The target is the putative HTH-type transcriptional regulator YybR: MDDNLSLFGKCPVTTAQKVISGKWAIVIFYNLYSGTKRFGELQKLIPGITQAMLTSQLRSLEGYGLINRVVYPEVPPKVEYSLTEIGNKFIPVLKSLENWGSEYISYIKSEKK

Starting antibody Fv, numbered sequentially along each chain, with its residues marked HC (heavy) or LC (light): VH: DVQLQESGPGLVKPSQSLSLTCSVTGYSITDFVFLNWIRQFPGNKLEWMGYITYSGYTKYNPSLKNRVSITRDTSKNQFFLKLNSVTAEDTARYYCTRNYLFDVYWGQGTLVTVSA VL: DIVMTQSQKFMSTSVGDRVSITCKASQNVNLKVAWYQQKPGQSPKLLIYSTAYRNTGVPDRFTGSGSGTDFTLTINNMKSEDLADYFCQQIHSSPYTFGAGTKLELK

In silico complex, binder last:
Amino acid sequence: MDDNLSLFGKCPVTTAQKVISGKWAIVIFYNLYSGTKRFGELQKLIPGITQAMLTSQLRSLEGYGLINRVVYPEVPPKVEYSLTEIGNKFIPVLKSLENWGSEYISYIKSEKK
Amino acid sequence: DVQLQESGPGLVKPSQSLSLTCSVTGYSITDFVFLNWIRQFPGNKLEWMGYITYSGYTKYNPSLKNRVSITRDTSKNQFFLKLNSVTAEDTARYYCTRNYLFDVYWGQGTLVTVSA
Amino acid sequence: DIVMTQSQKFMSTSVGDRVSITCKASQNVNLKVAWYQQKPGQSPKLLIYSTAYRNTGVPDRFTGSGSGTDFTLTINNMKSEDLADYFCQQIHSSPYTFGAGTKLELK
């Protein structure tokens, strides 16, 4: 996994697409918007995600600097996930996607009759 | 449009259980949503009681000391609040809410009075 | 639990005024602050989410700002329909706690 993302000279739209390209990335953002979560909470909140897929997606988002992973020294260790400042700035983008998606669903329904 | 409507008894005796229903129309509760119960005390203080999600996962306010239970019936598009061992301090207006991404819809609320 | 403090319970104002309602969190809440408006006999209505973003249909005279632990709801050009109770809420960490509210009143 490439943990070095160069932004110099890169198209901003392609860069945004890359950081959210994982199958579960948007759903993870949505669930972290509603507060800090532990791994087990996220797995229960996202139907159909496997432990391996959630681990991979969280590592990718952490590598892009979009989420925080904090480990508390307990037995067993407590691990929490939350959005970073730049991750929180993606939230209005999700709102815009929702608005467009609703309009597109209405369009699809009208084409099918 | 999405509508939420609370229903249940307006009067409950101390030590009994409070049971409320939230009926949701215009939206399926199995879509990606968080379904909450929030109450407002006399004097306007608001308290989040807990939620149930689209996947059936629940989370509760620890201040309710395991007295609270939130369940749902997806076939009726309803979710429910049960609060055990009530006292006069549980007198409040109870709201159900639906959080979908950044949209928050509130029911009209139902007043529940706990008195002998 | 994260405590959300609205230090002023009441604020007297006049139509046309600029009004600022403050809310202080007991710890950093990662900009996850919402503002609600509640008029007598009505349920709360979401005005602002994520500190600064207006909900759909909210007039642009309502603005939110803040960082860290200090958050502000500002009403520019106060109108009579803005007389209401205003609550902040954090959704950073459960339980998702509310401030005690600030009531706007006419002078």

The structures are computed, and every outcome comes from comparing predicted interfaces, not from measurement.

In the starting design, the first parent, HC S55 hydrogen-bonds to the target's K44 backbone and touches P47, while LC Y49 and LC S50 graze target Y33 and I91. How is predicted binding affected by HC S55G, LC Y49A and LC S50K?

Result: Negatively. The variant cannot be placed reliably on the target, so its contacts offer no explanation.

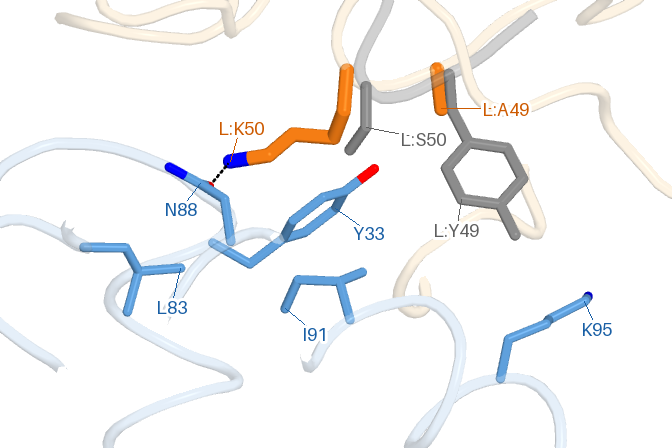
LC S50K and LC Y49A near target Y33, I91 and K95, with old side chains gray, new ones orange and target residues blue. Only one of the repeated predictions is pictured each time, with dashes for its possible hydrogen bonds; the discussion ignores those that don't recur across predictions.

HC F34 rests against target Y30, S34 and L45, and HC Y54 hydrogen-bonds to the L45 backbone and touches P47. How does predicted binding shift, if at all, with HC F34I and HC Y54F?

Result: It shifts downward. No dependable binding arrangement emerges. Losing a ring or a hydroxyl may matter, but the two effects cannot be separated.

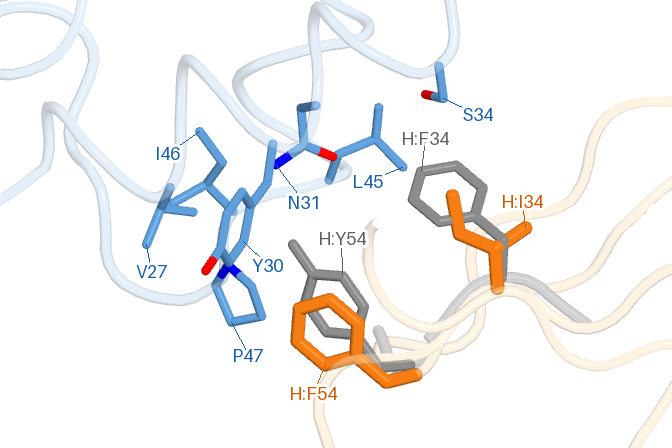
HC Y54F and HC F34I near target Y30, S34, L45 and P47.

HC V33 grazes target Y30, while HC Y54 contacts L45 and P47. Do HC V33S and HC Y54R impair predicted binding?

Result: No; it is left about intact, and the parent stays. Neither new residue keeps a steady contact. HC F34 leaves target Y30 as HC F32 gains N31, which may partly compensate.

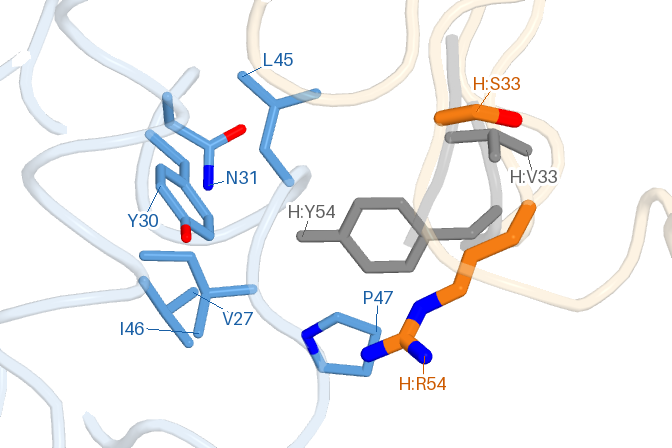
HC Y54R and HC V33S near target Y30, L45 and P47.

HC F34 lies against target Y30, S34 and L45, and HC N99, in CDR-H3, only brushes Y30. How is predicted binding affected by HC F34Y and HC N99L?

Result: Positively, and this variant becomes the parent. HC Y34 hydrogen-bonds to target N31 and still touches S34, while HC L99 meets Y33. The light chain gains contacts with target E85 and K95. An added hydroxyl and more nonpolar packing could both help, though neither mutation is tested alone.

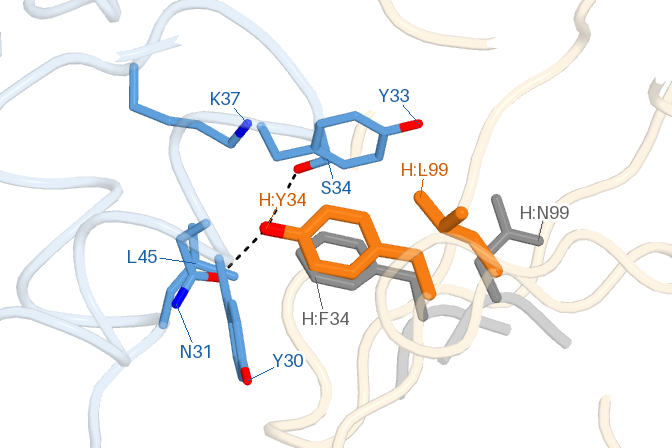
HC F34Y and HC N99L near target N31, Y33 and S34.

HC Y54 now hydrogen-bonds to target N31 and the L45 backbone, and HC L99 touches Y33. How does predicted binding shift with HC Y54R and HC L99I?

Result: It shifts downward. HC R54 finds no steady partner, and HC I99 only skims target Y30. Arginine was tolerated earlier, so the cost may come from the branched isoleucine or from losing the newer bond to N31.

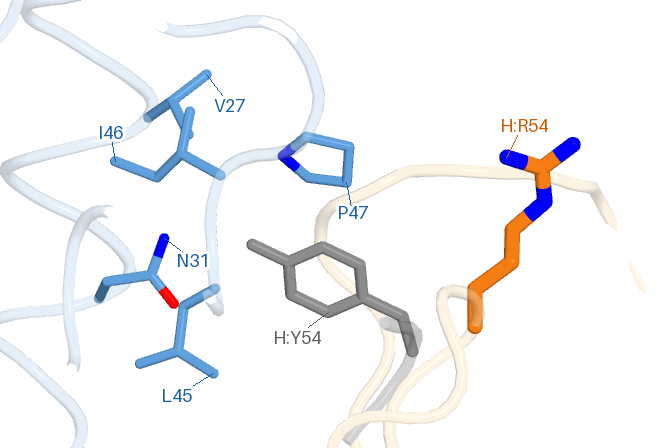
HC Y54R near target N31, L45 and P47.

HC T53 touches target L45, HC L101 touches Y30 and E98, and HC F102 spans Y30, Y33, I91, L94 and K95. Do HC T53V, HC L101D and HC F102P impair predicted binding?

Result: Yes, it is impaired. HC V53 keeps target L45, but CDR-H3 rearranges: the HC D101 backbone bonds to K95, HC P102 meets E98, and HC D103 loses its salt bridge to K95. A charge and a rigid proline probably suit this largely nonpolar patch poorly.

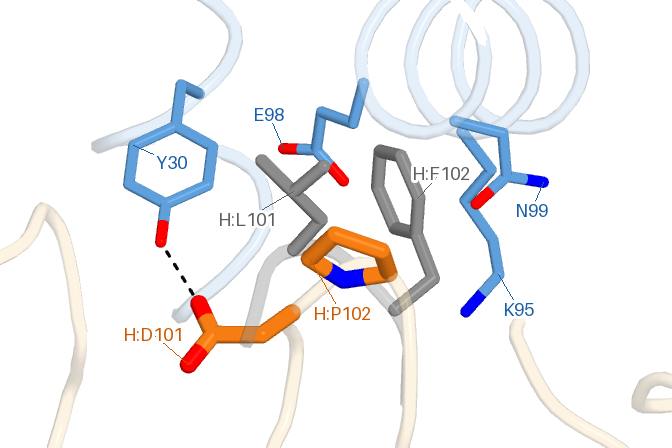
HC F102P and HC L101D near target Y30, K95 and E98, with the old binder laid onto the new pose.

HC S55 contacts target K44 and P47, and HC F102 covers the patch around Y33 and L94. LC K32 bonds to the target's L32 and Y33 backbones and touches L83 and N88. How is predicted binding affected by HC S55T, HC F102V and LC K32Q?

Result: Positively, and all three pass into the new parent. HC T55 keeps the serine's contacts and adds target L45, plausibly through its extra methyl group. HC V102 retains Y33 and K95, and LC Q32 keeps the Y33 backbone bond. Both touch less than before, so broader contact does not explain the gain, which belongs to the set.

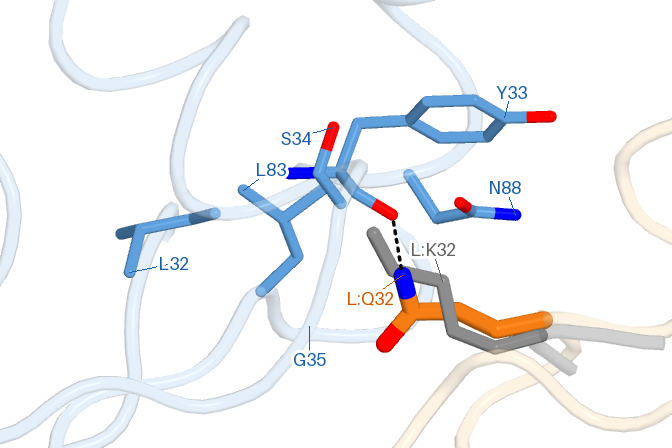
LC K32Q near target L32, Y33, L83 and N88.

In this parent, HC Y54 bonds to target N31 and L45, while HC L99 merely grazes S34. How does predicted binding shift, if at all, with HC Y54V and HC L99N?

Result: It hardly shifts, and the parent is kept. Neither replacement holds a steady contact. New packing of HC Y100 on target Y30 and HC L101 on Y33 may offset the lost bonds.

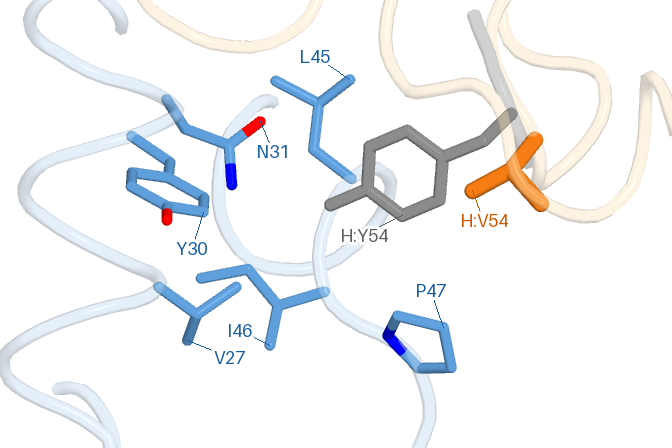
HC Y54V near target N31, L45 and P47.

In CDR-H1, HC F32 touches target V27, whereas HC I29 and HC L35 have no lasting contact. Do HC I29S, HC F32L and HC L35D impair predicted binding?

Result: No; it stays much the same, and they are not adopted. HC L32 lies against target Y30 and bonds to it through its own backbone, apparently a fair trade for V27. The other two positions remain out of contact.

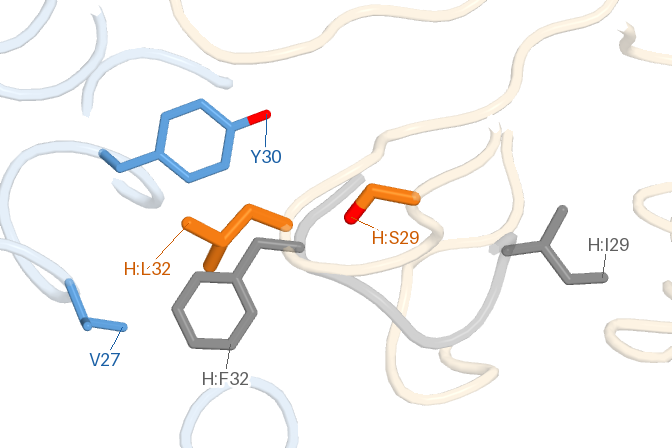
HC F32L and HC I29S near target V27 and Y30.

LC H92, in CDR-L3, uses its backbone to hydrogen-bond with target T36, and HC F32 touches V27. How is predicted binding affected by HC F32L and LC H92Y?

Result: It isn't, really, so the parent stands. HC L32 moves to target Y30, and LC Y92 keeps the T36 bonds while adding S82. Backbone bonds probably depend little on which ring the residue carries.

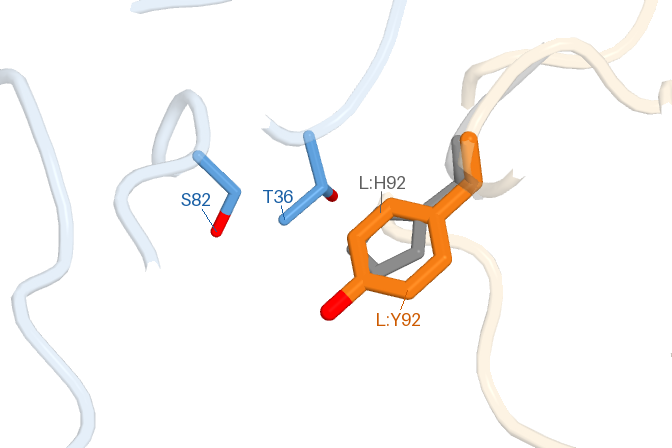
LC H92Y near target T36 and S82.

HC V33 has no steady partner, and LC H92 bonds to target T36. Does predicted binding shift with HC V33T and LC H92Y?

Result: Not appreciably, and neither is kept. HC T33 stays out of contact, and LC Y92 again reaches target S82 without evident benefit.

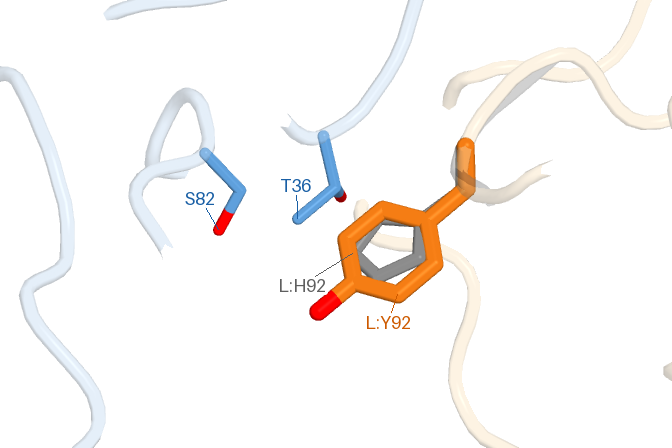
LC H92Y beside target T36 and S82.

HC V102 touches target Y33 and K95, LC H92 bonds to T36, and HC V33 makes no lasting contact. Do HC V33T, HC V102F and LC H92Y impair predicted binding?

Result: Yes, it is impaired. HC F102 meets target I91, L94 and K95 but leaves Y33. The HC T33 backbone bonds to Y30, and HC T55 loses its K44 bond. Only HC V102F separates this variant from the previous one, which points to the phenylalanine, perhaps because its bulk changes how the antibody sits.

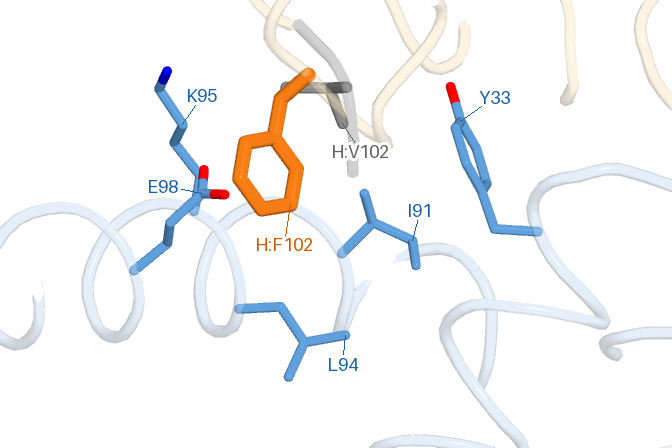
HC V102F near target Y33, I91, L94 and K95.

HC D103 forms a salt bridge with target K95 but lies near the like-charged E98. HC V102 touches Y33 and K95, and LC H92 bonds to T36. How is predicted binding affected by HC V102F, HC D103S and LC H92Y?

Result: Negatively. HC F102 adds target I91 and L94, LC Y92 keeps T36, and HC S103 only brushes K95 and E98. Any relief from repulsion seems too small to offset the larger ring, the lost salt bridge or both.

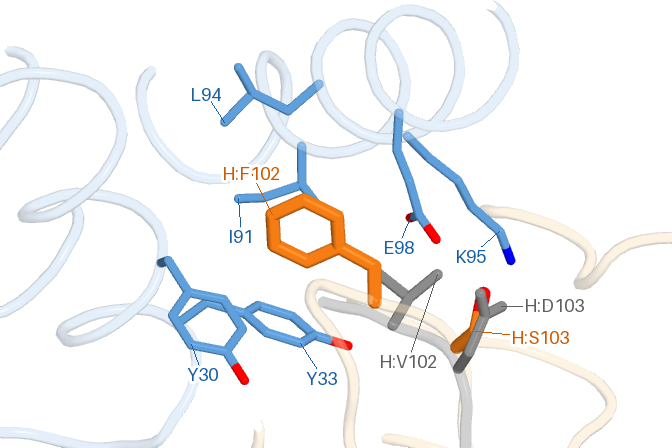
HC V102F and HC D103S near target Y33, L94, K95 and E98.

HC D31 makes no consistent contact, while LC H92 bonds to target T36. How does predicted binding shift, if at all, with HC D31S and LC H92Y?

Result: It stays about level, and the parent remains. HC S31 also has no partner, and LC Y92 keeps target T36 and adds S82. The charge at HC 31 appears dispensable.

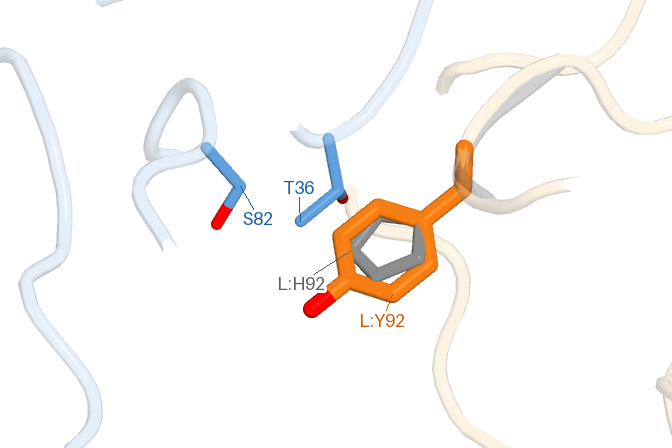
LC H92Y with target T36 and S82.

HC Y34 bonds to target N31 and touches S34 and K37. HC F32 touches V27, and HC L101 rests on Y30 and E98. Do HC F32L, HC Y34I and HC L101F impair predicted binding?

Result: Yes, severely. HC I34 loses the N31 bond and only skims target Y30 and S34, while HC L32 meets Y30 and HC F101 adds L94. HC F32L was tolerated before, and both variants with HC I34 fare worse. Losing that ring is thus a likely cause, though bulk at HC 101 may contribute.

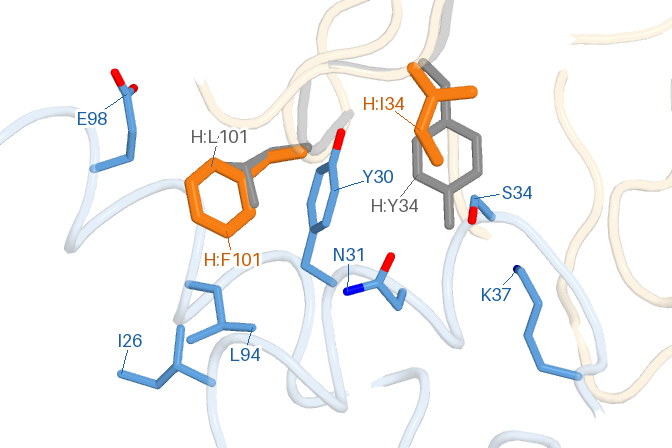
HC L101F and HC Y34I near target Y30, N31, S34 and E98.

Framework residue LC Y49 lies against target I91 and P92, LC T56 grazes K95, and LC I91 touches Y33. How is predicted binding affected by LC Y49K, LC T56N and LC I91V?

Result: Negatively. LC K49 switches to target Y33, LC V91 only brushes S34 and G35, and LC N56 still grazes K95. Reduced nonpolar packing is a plausible reason.

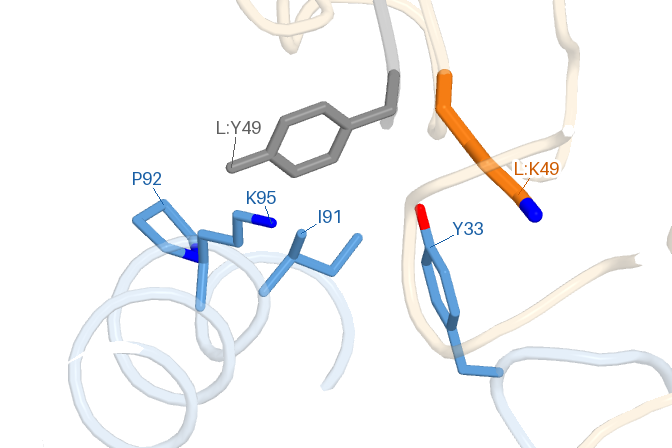
LC Y49K near target Y33, I91, P92 and K95.

The best design overall carries HC F34Y, HC S55T, HC N99L, HC F102V and LC K32Q. It is predicted to bind far better than the start, with moderate confidence in the modelled interface.

Its sequence: VH: DVQLQESGPGLVKPSQSLSLTCSVTGYSITDFVYLNWIRQFPGNKLEWMGYITYTGYTKYNPSLKNRVSITRDTSKNQFFLKLNSVTAEDTARYYCTRLYLVDVYWGQGTLVTVSA VL: DIVMTQSQKFMSTSVGDRVSITCKASQNVNLQVAWYQQKPGQSPKLLIYSTAYRNTGVPDRFTGSGSGTDFTLTINNMKSEDLADYFCQQIHSSPYTFGAGTKLELK

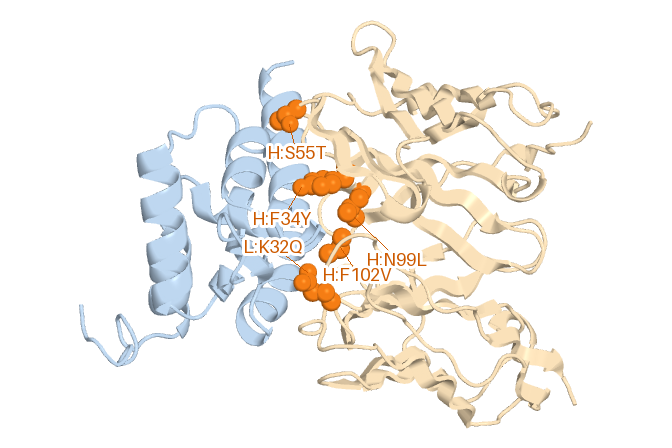
The whole final complex, with the target pale blue, the binder pale orange and side chains that differ from the start as orange spheres.

Against YybR, the predictions favor tyrosine at HC 34, where it can both pack and bond to target N31. They also favor compact nonpolar residues in CDR-H3: leucine at HC 101 against Y30 and, most clearly, valine at HC 102 against Y33 and K95. Threonine at HC 55 and glutamine at LC 32 belong to a successful set, although their separate contributions are unknown.

Around these, the favored design keeps salt bridges from HC D103 to target K95 and from HC K59 to E41, with HC Y57 also engaging E41; the last two binder positions are untested. LC Y49 and LC I91 supply nonpolar packing, and the LC 92 backbone holds target T36 with either histidine or tyrosine. HC 31 to 33 tolerate the changes tried, while HC 54 and HC 99 do so only in some combinations.

The predictions argue against phenylalanine at HC 102. Less certainly, because the mutations come in groups, they also disfavor isoleucine at HC 34, aspartate or phenylalanine at HC 101, proline at HC 102, and removing the ring at LC 49.